The surface this binder covers is mostly β-strand, with backbone available for pairing, a cluster of acidic side chains, and a phenylalanine on a neighbouring helix. It belongs to a Halobacterial output domain-containing protein from Natronococcus, and the sequence shown may be just one domain.

Target sequence: MALETYRLEVQGSETGLDADVYDDEEMIEESTHVSYEDFDAAATEGAAEVSKNEAVTADVTDVDIQVQRDGTAFTFELLGDRETLATIRVDDEE

Starting minibinder, 94 residues: SNFDFENLGRKLIKLKEYVERGKPKYYGQGILVRRKDGYVPIYVRVILESENDKKIIVIMKEELDEEDRKELYNYVLNRLKELFPDYEIEIIIQ

Co-folded model of the target and the binder:
Amino acid sequence: MALETYRLEVQGSETGLDADVYDDEEMIEESTHVSYEDFDAAATEGAAEVSKNEAVTADVTDVDIQVQRDGTAFTFELLGDRETLATIRVDDEE
Amino acid sequence: SNFDFENLGRKLIKLKEYVERGKPKYYGQGILVRRKDGYVPIYVRVILESENDKKIIVIMKEELDEEDRKELYNYVLNRLKELFPDYEIEIIIQ
């Protein structure tokens, strides 16, 4: 096993949020999407301009992306071997 | 099979562990289902409205030929029924 750098990227669109995890060669490892329609919410003004990144170096076997609804916010977590490595929060009050 | 069901099975087992740990009202996970010539994304949403209203919704993109789509659909459905026997399972092809 070896240390690798993973990058969690969250980008907004008119219909929702896309979250992707890349390895240090910019190869995609996991991806998810959250639709605003599923939360009975109008698109947040400026949501298409959301672009957030977090990088973490970890010695893990597998990575996952998970999302939870927290009030008016979406919290995306990059997990490595069942532990949270990075978190990106997108709040529609921003 | 063109799909790496060993990898997918491990991710579904981890999904169960995450859901049982947190028991959130809304929880989502994206999975890039690995295959020989690329990835097929599925989006899993776990909705726990009450003890008597538990649902898992899987959104599966319609970009596979009929044989591959049936194989993936059946694997995901059967595995989720095993892992979440008390949940209503719905797979939506988009």

The binder's first strand makes backbone hydrogen bonds with the target, its first helix offers K11 and K14 to target E30, D62 and D64, and its second strand reaches target T32, H33 and D38. Every structure and effect described here comes from computational prediction, not measurement. Each mutant is built on and compared with the best design so far, the incumbent.

## Mutant 1

Q: Does Y26F make the binder bind the target better?

A: Yes, predicted binding goes up. On the binder's first strand, Y26 rests against target F39 and R69, whereas F26 meets target Q66. Losing the hydroxyl may let the ring settle more comfortably. Y26F is carried forward.

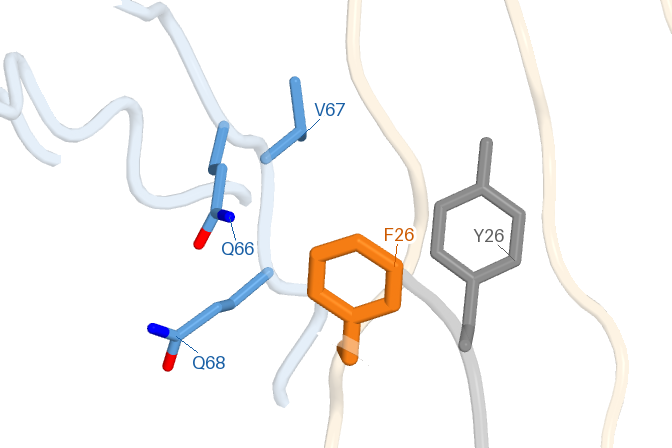
Y26F near target Q66, V67 and Q68, with the old binder laid onto the new pose, the old side chain gray, the new one orange and target residues blue. In every panel, a dashed line is a polar contact in that particular model; the text goes by what most predictions agree on, which may be fewer bonds.

## Mutant 2

Q: What happens to binding if we go with Y18S+K23Y+K25M?

A: Predicted binding gets much weaker, and the binder cannot be placed reliably. In the incumbent, helix residue Y18 hydrogen-bonds to target D64, while loop residues K23 and K25 form salt bridges with target E77 and D70. Removing a ring and both charges could explain the loss, but their effects cannot be separated. The incumbent stays.

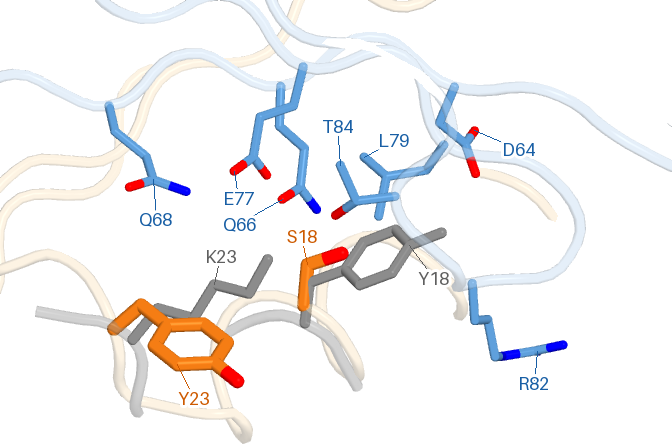
Y18S and K23Y laid onto the earlier pose, near target D64, Q66, E77 and R82.

## Mutant 3

Q: Hypothetically, would Y39W+K61R make this binder worse or better?

A: Neither, by prediction. On the second strand, W39 lies against target I28 as the tyrosine does. On the third, K61 grazes target H33, while R61 finds no lasting partner. Binder P24 gains contact with target D70, to no evident benefit. Neither substitution is kept.

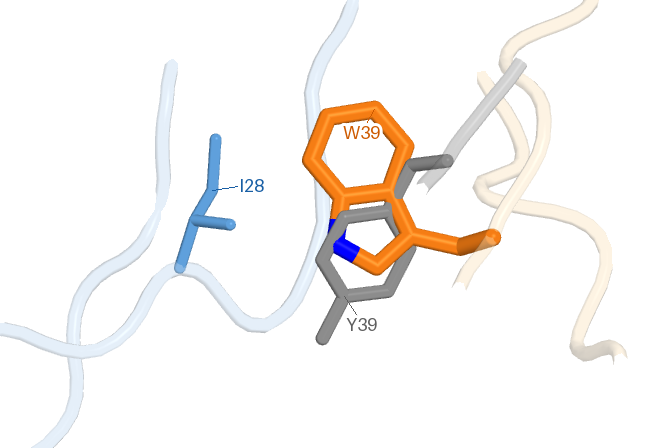
Y39W beside target I28.

## Mutant 4

Q: Does F26K+G28A+R34Y improve binding?

A: No, it is predicted to bind far worse, with no dependable arrangement of the complex. All three sites lie on the first strand, where F26 touches target Q66, G28 pairs with the backbone of target V67, and R34 hydrogen-bonds to the backbone of target E29. Any of the substitutions might unsettle this strand, and all are dropped.

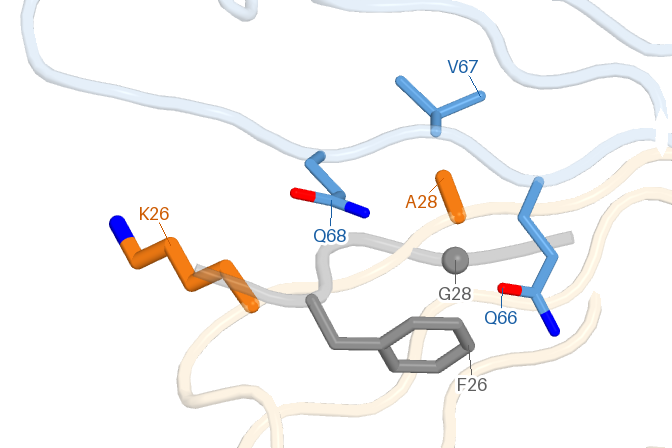
F26K and G28A laid onto the earlier pose, near target Q66, V67 and Q68.

## Mutant 5

Q: What happens with G28R alone?

A: Modelled binding gets much weaker, and the binder's placement becomes uncertain. A long, charged side chain may be hard to accommodate where G28 pairs with target V67, though that need not mean only glycine fits. The incumbent holds.

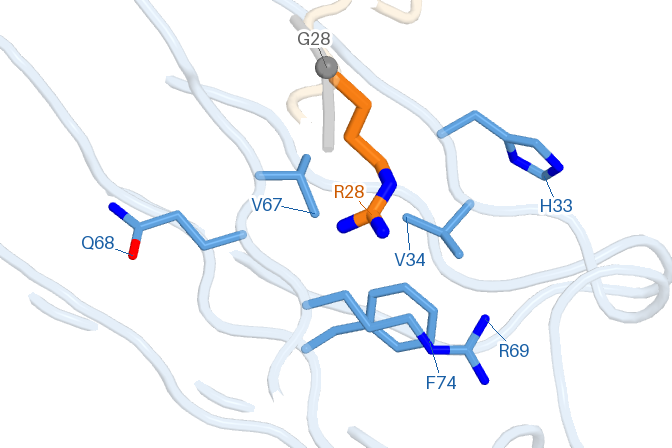
G28R laid onto the earlier pose, among target H33, V34, V67, R69 and F74.

## Mutant 6

Q: Would N7R+Y18F+G28Q make binding worse or better?

A: Better, in the prediction. On the helix, N7 has no regular partner, but R7 forms a salt bridge with target E30. F18 gives up the tyrosine's hydrogen bond to target D64 and sits against target Q66 and L79.

Q28 keeps the backbone pairing with target V67, adds hydrogen bonds to target T32 and the H33 backbone, and touches target F39. Its neutral amide seems to suit a site where arginine does not. Nearby, binder G30 trades its bond to target T32 for backbone pairing with target I65, and binder Q29 gains a hydrogen bond to target D64. The three substitutions share the credit and enter the incumbent.

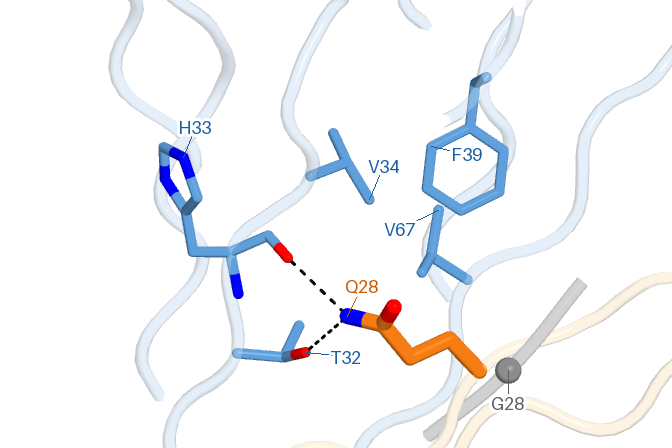
G28Q among target T32, H33, V34, F39 and V67.

## Mutant 7

Q: Does G22P+E51P help the binder bind?

A: No, computed binding stays about the same. Proline can stiffen loops, but neither of these loop positions holds on to the target before or after. New contacts from binder R21 to target R82 and binder K23 to target Q66 bring no clear gain, so the prolines are left behind.

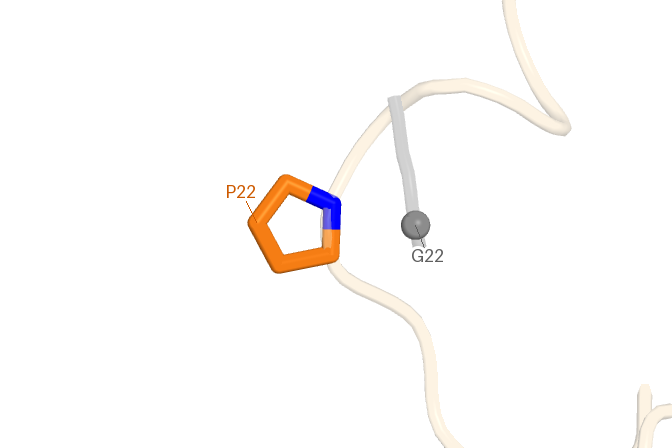
G22P, with no target residue close enough to draw.

## Mutant 8

Q: What happens to binding with G9D+N52K?

A: It is predicted to improve. Neither helix position 9 nor loop position 52 engages the target in either design. Elsewhere, binder R10 gains a salt bridge with target D62, while binder R34 and Y39 lose contacts with target E29 and I28. The effect is presumably indirect, and the contacts do not clearly explain it. Both substitutions are kept.

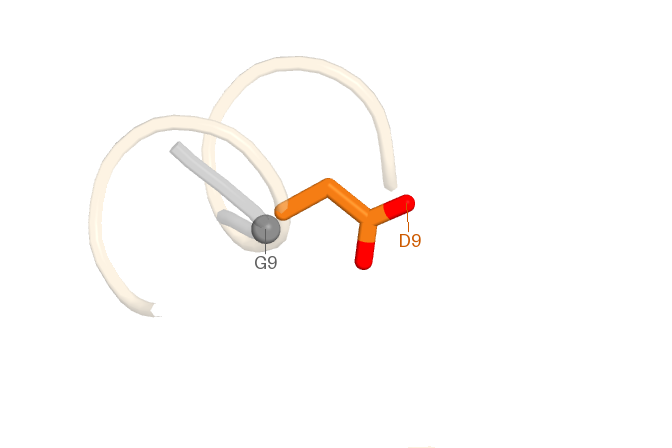
G9D, with no target residue near enough to show.

## Mutant 9

Q: Hypothetically, is the binder worse or better with I31N?

A: Far worse, as modelled. Both side chains only brush target E30 and S31, yet binder K11 loses its salt bridge with target D62 and binder Q29 lets go of target D64. Isoleucine is hydrophobic and favors strands, so it may support the binder's first strand in a way asparagine cannot. I31 stays.

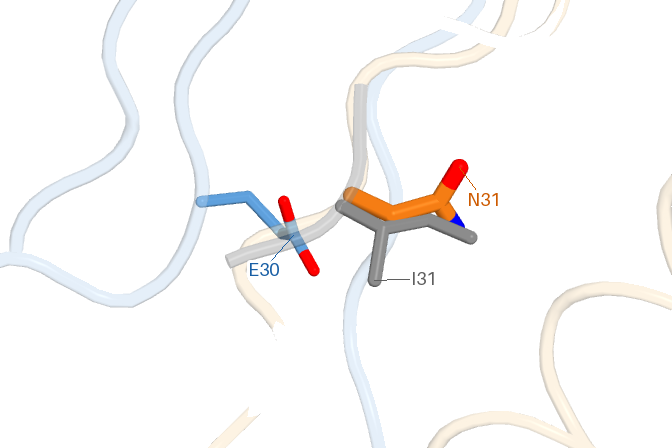
I31N beside target E30.

## Mutant 10

Q: Does Q28W+Y43N+R45M strengthen binding?

A: No, predicted binding falls sharply, and no trustworthy complex emerges. The mutant removes the Q28 amide that bonds to target T32 and H33, the second-strand Y43 ring covering those same residues, and the R45 charge paired with target D38. Any of these losses, or tryptophan's bulk, could be responsible. The incumbent is unchanged.

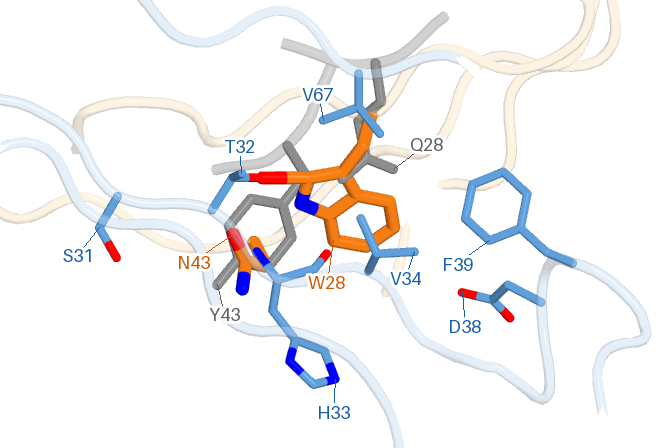
Q28W and Y43N near target T32, H33, D38, F39 and V67.

## Mutant 11

Q: What happens if we go with F18Y+Y43W?

A: Nothing really; predicted binding is roughly unchanged. F18 touches target Q66, whereas Y18 hydrogen-bonds to target D64 and meets target L79 and R82. W43 retains contact with target H33 but not T32, and binder R10 loses its salt bridge with target D62. Gains and losses may cancel, and the pair is not adopted.

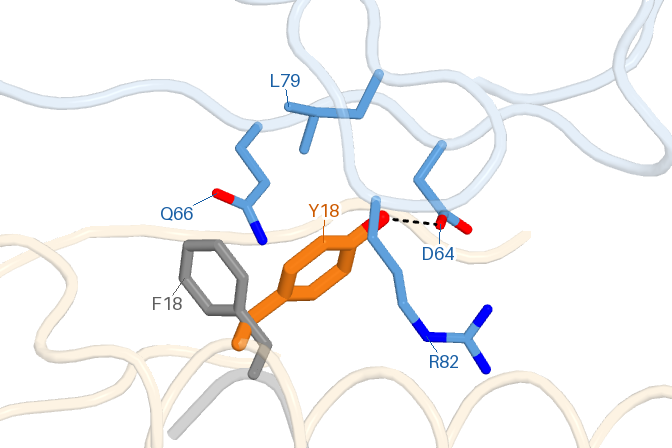
F18Y among target D64, Q66, L79 and R82.

## Mutant 12

Q: Would R7S+I31Q leave binding worse or better?

A: Much worse, by prediction, with the binder's position unresolved. Serine cannot reproduce R7's salt bridge with target E30 and is probably too short to reach the backbone of target E29. Position 31 again turns polar, which might be damaging enough by itself, given I31N. Both are discarded.

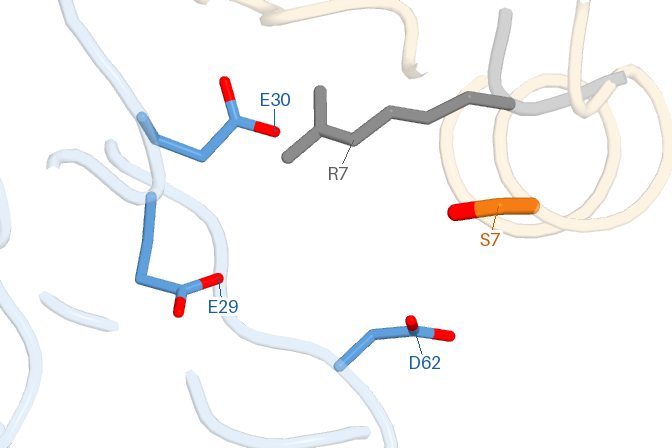
R7S near target E29, E30 and D62.

## Mutant 13

Q: Does Y27P+Y39R make the binder bind better?

A: No, it is expected to bind far worse, and the model finds no convincing placement. In the incumbent, Y27 leans on target Q66 and Y39 only skims target I28. Proline lacks a backbone NH and could distort the first strand, making it the likelier cause, though it is not tested alone. The incumbent remains.

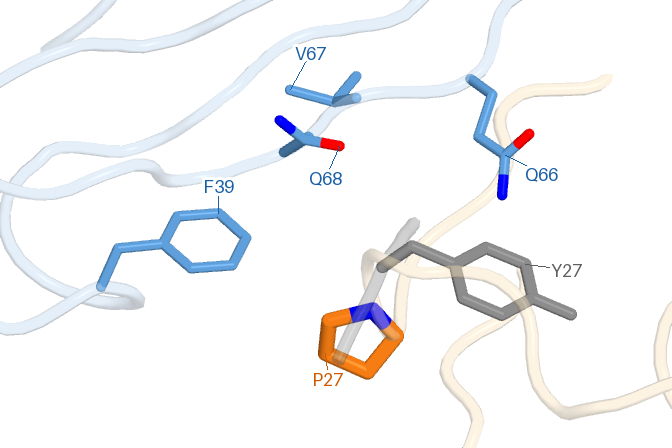
Y27P near target F39, Q66, V67 and Q68.

## Mutant 14

Q: What does F26Y+L32Y do to binding?

A: Computed binding weakens greatly, leaving the docking uncertain. Binder F26 contacts target F39, while binder L32 nestles against target I28, E30 and S31. Restoring Y26 undoes an earlier gain, and a larger, more polar ring may fit poorly in the leucine's place. Neither is retained.

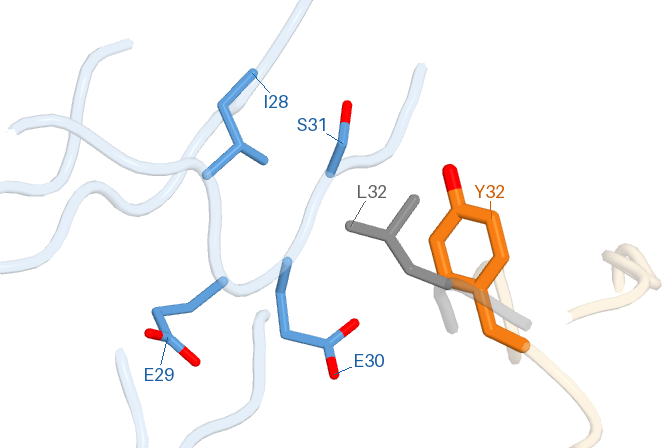
L32Y beside target I28, E29, E30 and S31.

## Mutant 15

Q: Hypothetically, would R21Q+Q29R make this binder worse or better?

A: Better, according to the model. Helix residue R21 sits close to target R82, and neutral Q21 makes no persistent contact, which plausibly relieves repulsion between like charges. On the first strand, R29 keeps the hydrogen bond to target Q66 but loses glutamine's contacts with target D64. Either substitution could supply the gain, and both join the incumbent.

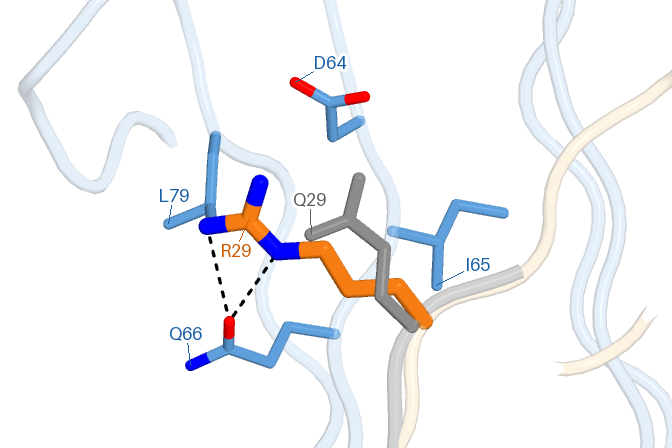
Q29R near target D64, I65, Q66 and L79.

## Mutant 16

Q: Does K11R+R29W improve binding?

A: No, predicted binding is far worse. R11 keeps lysine's salt bridges with target E30 and D64 but not D62. Binder R10 also loses target D62, and binder R7 loses its bond to the backbone of target E29. W29 still bonds to target Q66 and adds contact with target D64 and L79, but removes a positive charge. The extra packing apparently cannot offset a weakened charge network, though neither substitution is isolated. Both are rejected.

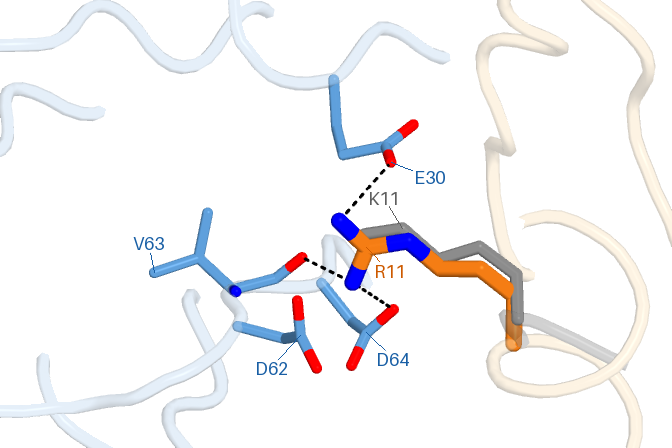
K11R among target E30, D62, V63 and D64.

## The resulting design

The overall best is mutant 15, which carries N7R+G9D+Y18F+R21Q+Y26F+G28Q+Q29R+N52K. It is predicted to bind far better than the starting design, and its interface is modelled with confidence.

Final sequence: SNFDFERLDRKLIKLKEFVEQGKPKFYQRGILVRRKDGYVPIYVRVILESEKDKKIIVIMKEELDEEDRKELYNYVLNRLKELFPDYEIEIIIQ

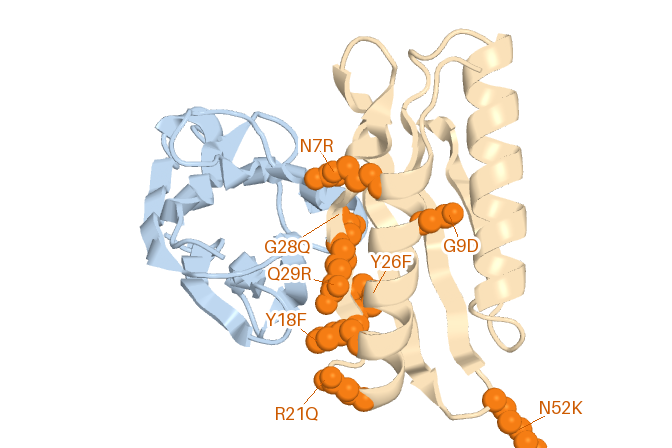
The whole final complex, with the target pale blue, the binder pale orange and side chains that differ from the start as orange spheres.

## What this target wants

The predictions favor a binder strand that pairs with target V67 and I65 through positions 28 and 30. Along it, they favor phenylalanine at 26, glutamine at 28 to reach target T32 and H33, a hydrogen-bonding side chain at 29 for target Q66, and hydrophobic I31 and L32.

On the helix, they favor positive R7, R10, K11 and K14 facing target E30, D62 and D64, an aromatic ring at 18, and possibly a neutral residue at 21 near target R82. On the second strand, an aromatic residue at 43 covers target H33, and R45 pairs with target D38.

The clearest things to avoid are arginine at binder position 28 and asparagine at 31. Less directly, the combined mutants warn against proline in the pairing strand, a bulky ring at 28 or 32, and removing positive charges that face the target's acidic side chains.